Side-chain swaps in a nanobody against an FtsK gamma domain-containing protein

The target, from an FtsK gamma domain-containing protein of Bacillota: MNFFEDELMKEAISEVLRQQKASTTMLQRRFHIGYNRAHRLIQHMETMGIISGKNGYEARKIIMDEGDVIFKYLR

The starting nanobody: EVQLVESGGGLVQAGGSLRLFCAASGFTISNYALAWLRQAPGKRREWVAMIDVDGSATYADSVKDRFTISRDNAKNTVSLQMNSLKPEDTAIYFCAADRSTANNPNSGDTHWGQGTQVTVSS

Structure prediction before any mutation:
Amino acid sequence: MNFFEDELMKEAISEVLRQQKASTTMLQRRFHIGYNRAHRLIQHMETMGIISGKNGYEARKIIMDEGDVIFKYLR
Amino acid sequence: EVQLVESGGGLVQAGGSLRLFCAASGFTISNYALAWLRQAPGKRREWVAMIDVDGSATYADSVKDRFTISRDNAKNTVSLQMNSLKPEDTAIYFCAADRSTANNPNSGDTHWGQGTQVTVSS
């Protein structure tokens, strides 16, 4: 799977780290994109291990260390 | 005993240039990817630039074409040339190093410096 097929992926990851928040609404507002695109970015971050999965109404957590995100994915 | 020590920060007028240096001790940078990050007042730390072991570099959109990251394995240093500086570049700048392969899932040994202050006045 090519997680970086979407050109916004690096900037979306960077925004999640900056805000310490991972939500489709945040990405929609930040990048002026539709729900489906924002949802795919969030789902990819979950698959990459950057953020936690959905757990009811609980907010997703950033679960990967900042250094690991930077050096693994922001190349 | 592992250390990264930043230097070269200071006060500079908008439009000016500054070069930051980061000296590593206790390890050899040749097998490490290196990065610069910054933290502006009241904000969370953000990624600025990274240079891989092969010398290839990537940059945050906000600094692209103005900043240049370089590595000098012989001197065990990484540097950041900052040109066309703006007040919004004001921040504490940190260097970081991580043992690099592009696909290393076991990284977790990130070394961090203590930071150097850059202030860009109008």

The site is mostly helical. Target Phe71 meets binder Ala33 and Ala35 in CDR1, Met50 in CDR2, and Ala96, Asp98 and Thr110 in CDR3. CDR2 also reaches target Leu74 and Arg75, which lie in a loop, while the framework contacts target Glu11, Arg18, Gln20, Glu66, Ile70 and Leu74.

All structures are modeled, and every binding outcome is predicted from them rather than measured. Each variant is built on and compared with the parent, the best design so far. Numbering runs sequentially along each chain, and residues belong to the binder unless marked as the target's.

What does Ser100Asp in CDR3 do?

Result: Predicted binding is reduced, and the parent stays. Ser100 only grazes target Arg75, whereas aspartate forms a salt bridge with it. The charge pair looks attractive, but it may not repay the cost of stripping water from the carboxylate.

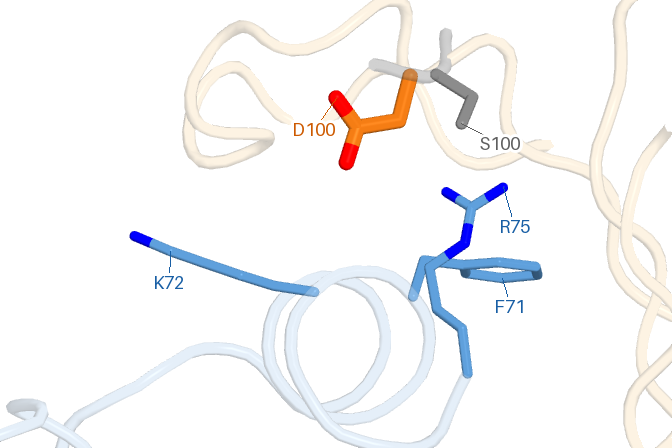
Ser100Asp with target Phe71, Lys72 and Arg75; in close-ups the old side chain is gray, the new one orange and target residues blue. Dashes in these pictures mark polar contacts in a single prediction; the text goes by what most predictions agree on, which may be fewer bonds.

How do Thr101Asn and Ser107Ile, both in CDR3, fare together?

Result: The variant scores below the parent and is dropped. Thr101 has no consistent target contact, and Ser107 lightly touches target Asp68. The variant cannot be placed reliably on the target, so its contacts offer no explanation.

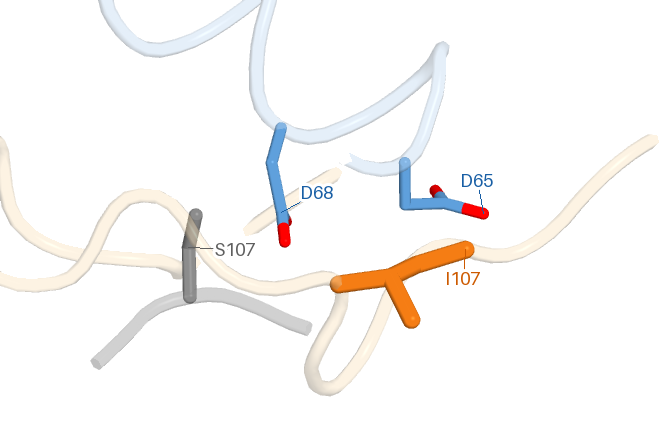
Ser107Ile with target Asp65 and Asp68, the variant overlaid on the parent's pose.

What follows from Asn106Ser in CDR3?

Result: Computed binding goes up, and this variant becomes the parent. Asn106 makes no lasting contact, while serine brushes target Asp68. Elsewhere, Ser100 gains a backbone hydrogen bond to target Arg75, which suggests that the smaller residue lets the loop settle more favorably.

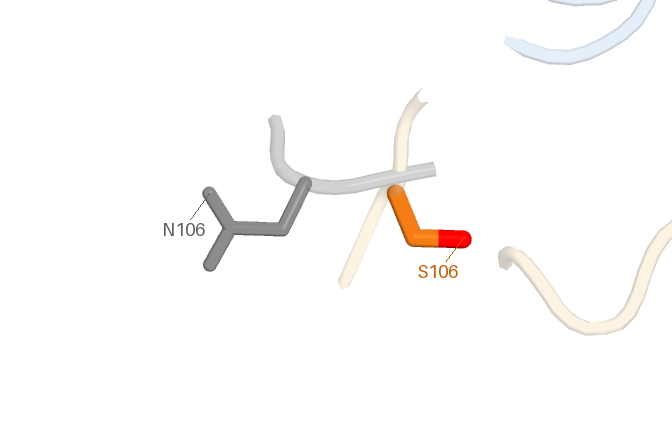
Asn106Ser, with no target residue near enough to draw.

What is the effect of Ser30Arg in CDR1?

Result: Predicted binding is essentially unchanged, so the parent is kept. Neither serine nor arginine holds a steady contact with the target, and the added positive charge presumably stays in solvent.

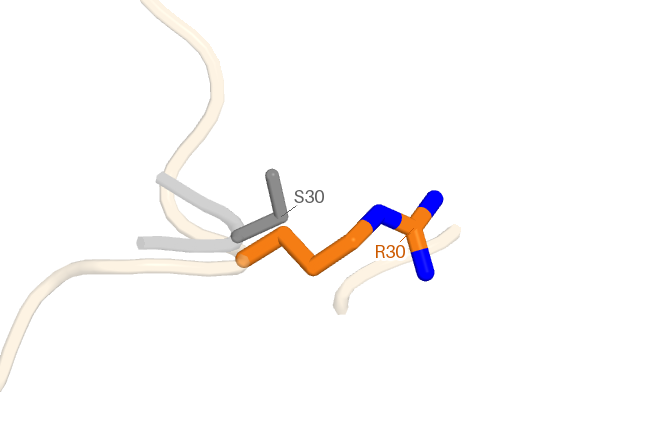
Ser30Arg, with no target residue within drawing range.

How does Asp52Glu in CDR2 compare?

Result: It scores far below the parent and is discarded. Asp52 forms a salt bridge with target Arg75, and the glutamate variant has no dependable pose. Since the charge is the same, the likely problem is reach: an extra methylene could push the carboxylate out of position.

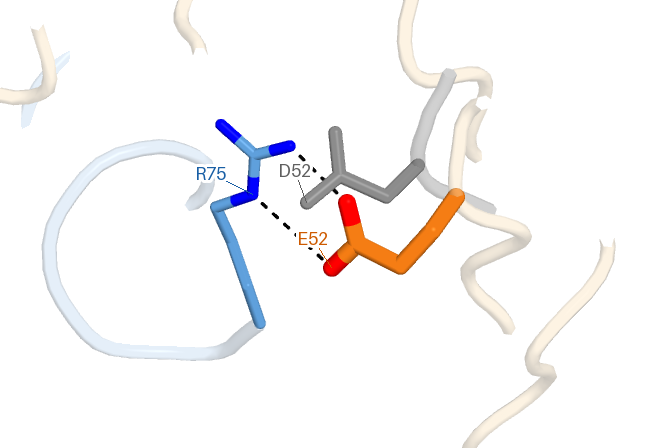
Asp52Glu beside target Arg75.

What happens with Thr58Asp in CDR2?

Result: The predicted effect is strongly negative, and threonine stays. Thr58 hydrogen-bonds to the backbone of target Leu74 and rests against target Arg75. The variant's placement is uncertain, but aspartate lacks both the hydroxyl donor and the methyl group that probably support those contacts.

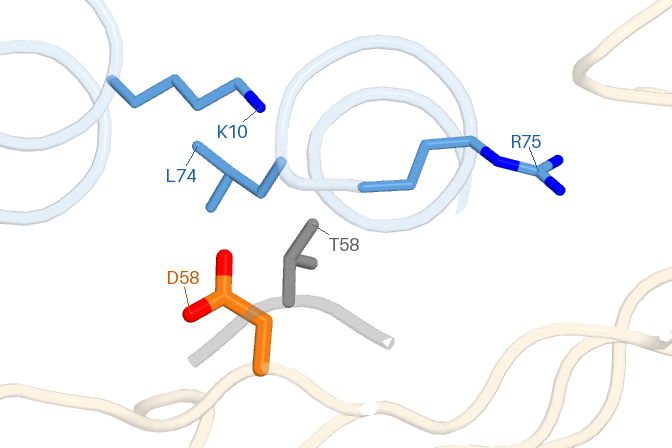
Thr58Asp with target Lys10, Leu74 and Arg75.

What about Asp98Leu with Ser100Thr in CDR3?

Result: Computed binding drops sharply, and neither swap is kept. Asp98 lies against target Phe71, near the like charge of target Asp68, and the Ser100 backbone bonds to target Arg75. No trustworthy pose emerges for the variant, and this pair alone cannot show which swap is responsible.

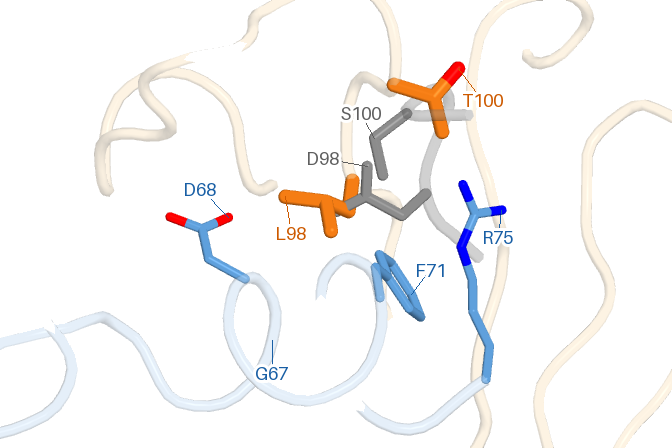
Asp98Leu and Ser100Thr with target Gly67, Asp68, Phe71 and Arg75.

How does Asp98Val fare as a single swap?

Result: Predicted binding is greatly reduced, so Asp98 remains. Valine removes the apparent repulsion with target Asp68 and offers a nonpolar surface to target Phe71, yet the complex becomes poorly defined. Aspartate may support the shape of CDR3 in a way that outweighs its awkward charge.

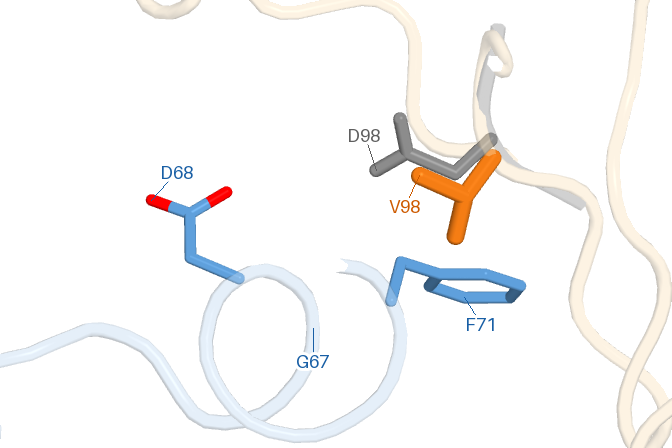
Asp98Val, superimposed on the parent's pose, with target Gly67, Asp68 and Phe71.

What do Ala96Arg and Thr110Asn in CDR3 do together?

Result: The variant scores far below the parent and is set aside. Both original residues lie against target Phe71, and Thr110 also meets target Gly67. The new contacts cannot be read with confidence. Arginine may crowd the ring, or asparagine may replace threonine's packing poorly.

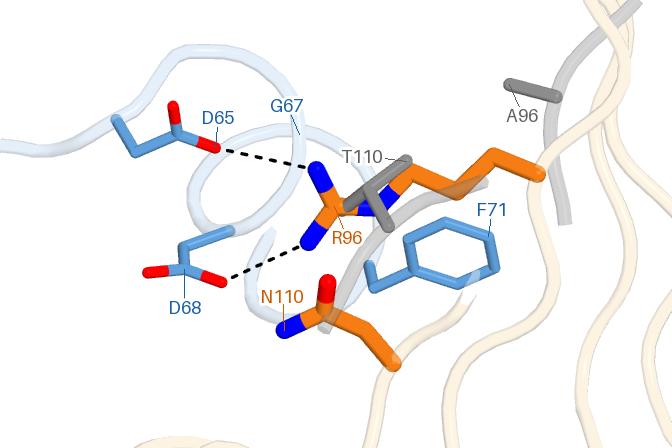
Ala96Arg and Thr110Asn with target Asp65, Gly67, Asp68 and Phe71.

What comes of Ala33Met in CDR1 with Thr101Gln in CDR3?

Result: Computed binding falls steeply, and the parent stands. In the parent, Ala33 sits against target Phe71 and Thr101 skims target Arg75. The variant has no settled pose. Both replacements are longer, so crowding is plausible, though neither is tested alone.

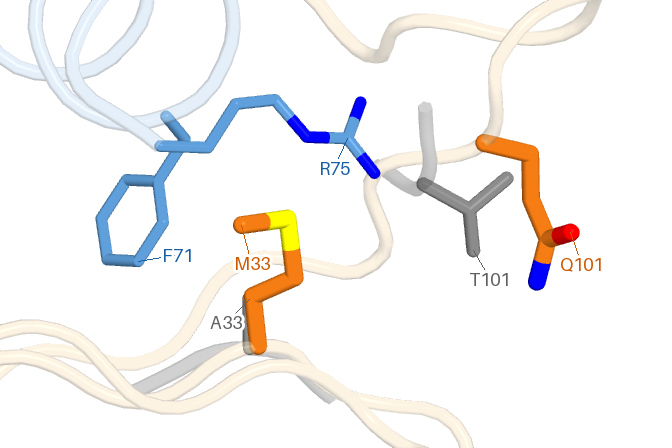
Ala33Met and Thr101Gln with target Phe71 and Arg75.

And Ala33Tyr by itself?

Result: The predicted effect is large and negative, so alanine is retained. Tyrosine could in principle stack with target Phe71, but no reliable complex is modeled. Alanine's methyl group already reaches that ring, which suggests there is little room for more.

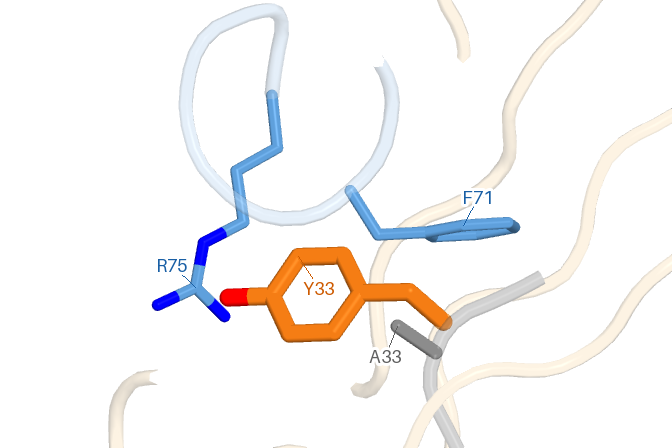
Ala33Tyr near target Phe71 and Arg75.

How does Leu34Tyr in CDR1 fare with Asn104Gln in CDR3?

Result: Predicted binding is improved, and both swaps enter the parent. Position 34 only grazes target Phe71 before and after, and position 104 has no steady contact in either form. The changes appear elsewhere. Pro105 leaves target Lys72 to lie against target Arg75 and form a backbone hydrogen bond with it, and Ser106 now packs against target Phe71. Meanwhile Ser100 loses its backbone bond to target Arg75, and Trp47 its packing with target Ile70. The benefit seems to come from a shift in CDR3, and it cannot be assigned to either swap.

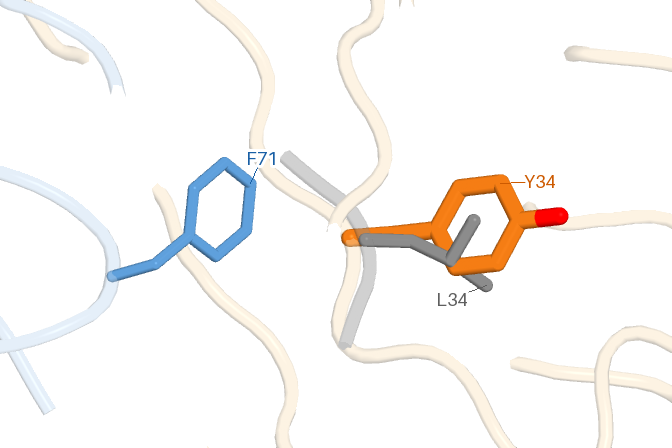
Leu34Tyr with target Phe71.

What does Ser100Pro in CDR3 do?

Result: Computed binding goes down sharply, and serine stays. In this parent Ser100 hydrogen-bonds to target Arg75, which proline hardly reaches. Thr58 also stops packing against that arginine, and Pro105 gives up its hold on it and returns to target Lys72. Proline has no hydrogen-bond donor and restricts the backbone, so it probably disturbs the whole arrangement.

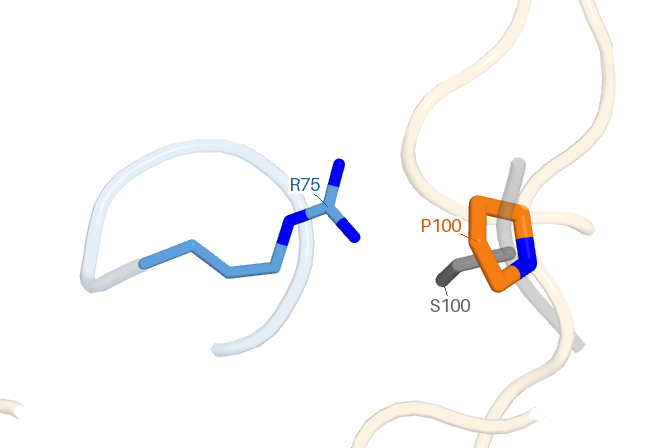
Ser100Pro beside target Arg75.

What about Ala33Met in CDR1 with Thr110Leu in CDR3?

Result: This pair scores far below the parent and is dropped. Ala33 and Thr110 both touch target Phe71, with Thr110 also against target Gly67, and the variant cannot be positioned with confidence. Every variant that enlarges Ala33 fares badly, consistent with a tight fit, although Leu110 may contribute here.

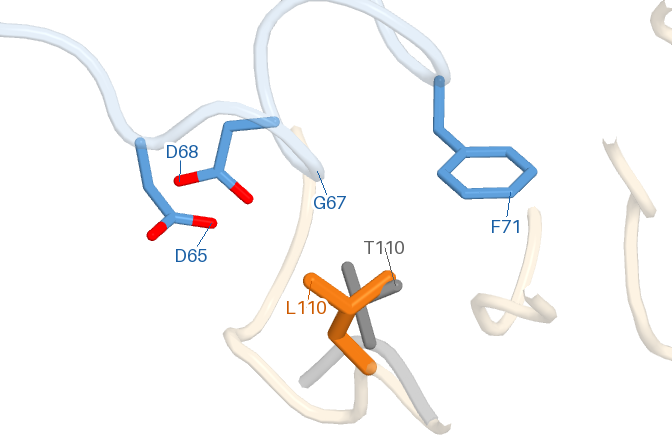
Thr110Leu, overlaid on the parent's pose, with target Asp65, Gly67, Asp68 and Phe71.

How do Asp98Gly and Pro105Gly in CDR3 compare with the parent?

Result: Predicted binding is much reduced, and neither is carried forward. Gly98 keeps only a trace of aspartate's contact with target Phe71, and Gly105 loses proline's packing and backbone bond to target Arg75. Ser106 lets go of target Asp68 and Phe71, and Asp61 loses a backbone bond to target Glu11. New packing between Met50 and target Leu74 does not compensate. The glycines may leave the loop too flexible.

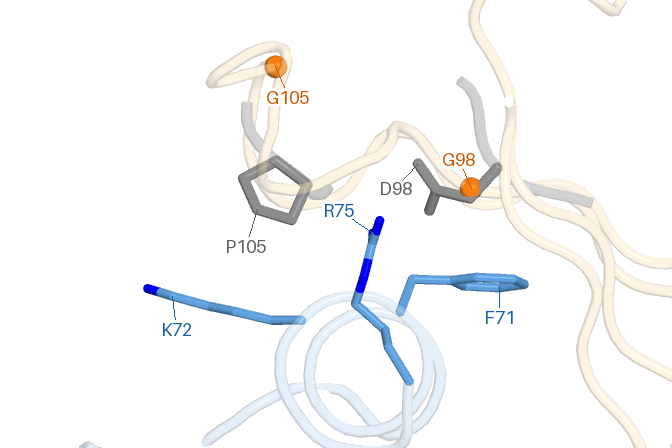
Asp98Gly and Pro105Gly with target Phe71, Lys72 and Arg75.

What is the effect of Gly108Ser in CDR3?

Result: The predicted effect is negative, so glycine remains. Either residue makes only glancing contact with target Asp68. However, Ser100 and Pro105 lose their hydrogen bonds to target Arg75, and Pro105 its packing there. Glycine may allow a backbone turn that positions the rest of the loop.

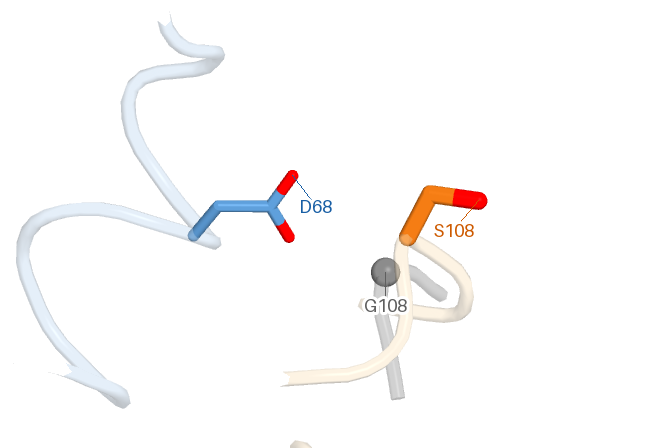
Gly108Ser near target Asp68.

What happens when Thr58Tyr in CDR2 joins Asp98Asn in CDR3?

Result: Computed binding goes down, and the parent is kept. Tyr58 still lies against target Arg75 but lacks the hydrogen bond to the backbone of target Leu74. Asn98 keeps the contact with target Phe71 and removes the like-charge pairing with target Asp68. Elsewhere, Ser106 loses its bond to target Asp68, and framework Trp112 its packing with target Glu66. These losses may outweigh any charge relief, but the swaps cannot be separated.

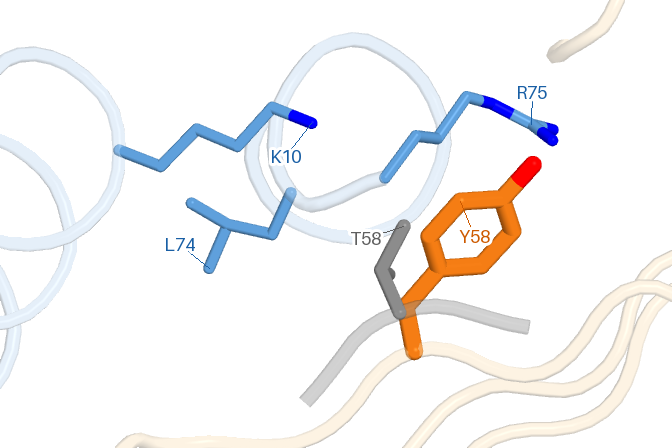
Thr58Tyr with target Lys10, Leu74 and Arg75.

How does Met50Leu in CDR2 fare?

Result: The variant scores above the parent and replaces it. Leucine keeps methionine's contacts with target Phe71 and Arg75 and also reaches target Ile70. Its branched, less flexible side chain probably fits this hydrophobic patch more closely.

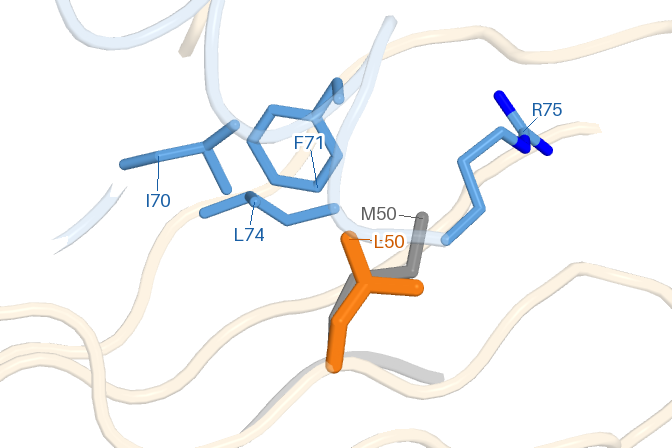
Met50Leu with target Ile70, Phe71, Leu74 and Arg75.

What does Thr58Val in CDR2 do?

Result: Predicted binding is greatly reduced, and threonine is retained. Valine has nearly the same shape and still rests against target Arg75, but it cannot hydrogen-bond to the backbone of target Leu74. This points to threonine's hydroxyl as the important feature, in keeping with the aspartate and tyrosine variants.

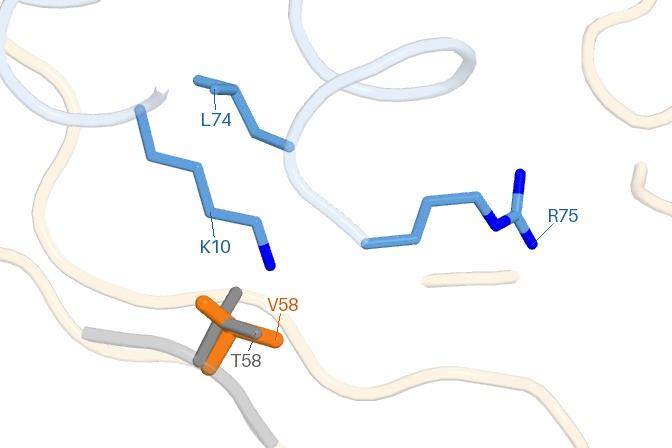
Thr58Val with target Lys10, Leu74 and Arg75.

The best design overall carries Leu34Tyr, Met50Leu, Asn104Gln and Asn106Ser. Its predicted binding is far above that of the starting nanobody, and its interface is modeled with confidence.

Its sequence: EVQLVESGGGLVQAGGSLRLFCAASGFTISNYAYAWLRQAPGKRREWVALIDVDGSATYADSVKDRFTISRDNAKNTVSLQMNSLKPEDTAIYFCAADRSTANQPSSGDTHWGQGTQVTVSS

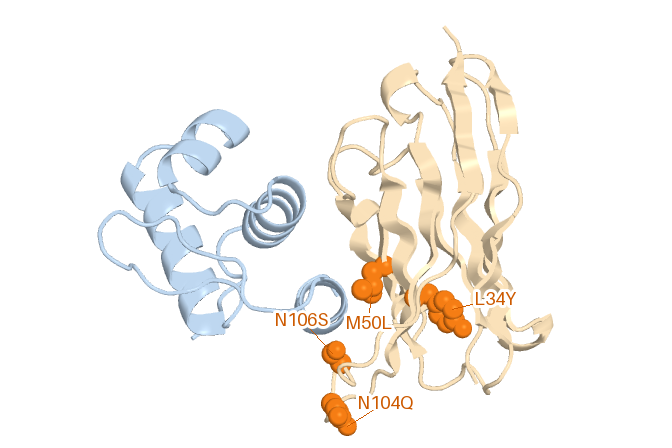
The final complex, with the target pale blue, the binder pale orange and side chains that differ from the start as orange spheres.

Against this target, the predictions favor a close fit around target Phe71: small side chains at Ala33, Ala35 and Ala96, compact polar ones at Asp98, Ser106 and Thr110, and a branched hydrophobic one at Leu50. At target Leu74 and Arg75 they favor precisely placed polar groups, namely the short carboxylate of Asp52, the hydroxyl of Thr58, and hydrogen bonds from Ser100 and the Pro105 backbone. The framework, untested by these swaps, adds packing from Leu37 and Trp47 against target Ile70 and Leu74, and salt bridges from Arg45 and Glu46 to target Glu66 and Arg18, respectively.

The predictions disfavor bulk at position 33, a longer acid at 52, loss of the hydrogen bond at 58, and swaps likely to upset the CDR3 backbone, such as proline at 100 or serine at 108. They also caution against judging by charge alone, since both a new salt bridge at 100 and removal of the like charge at 98 come with lower computed binding.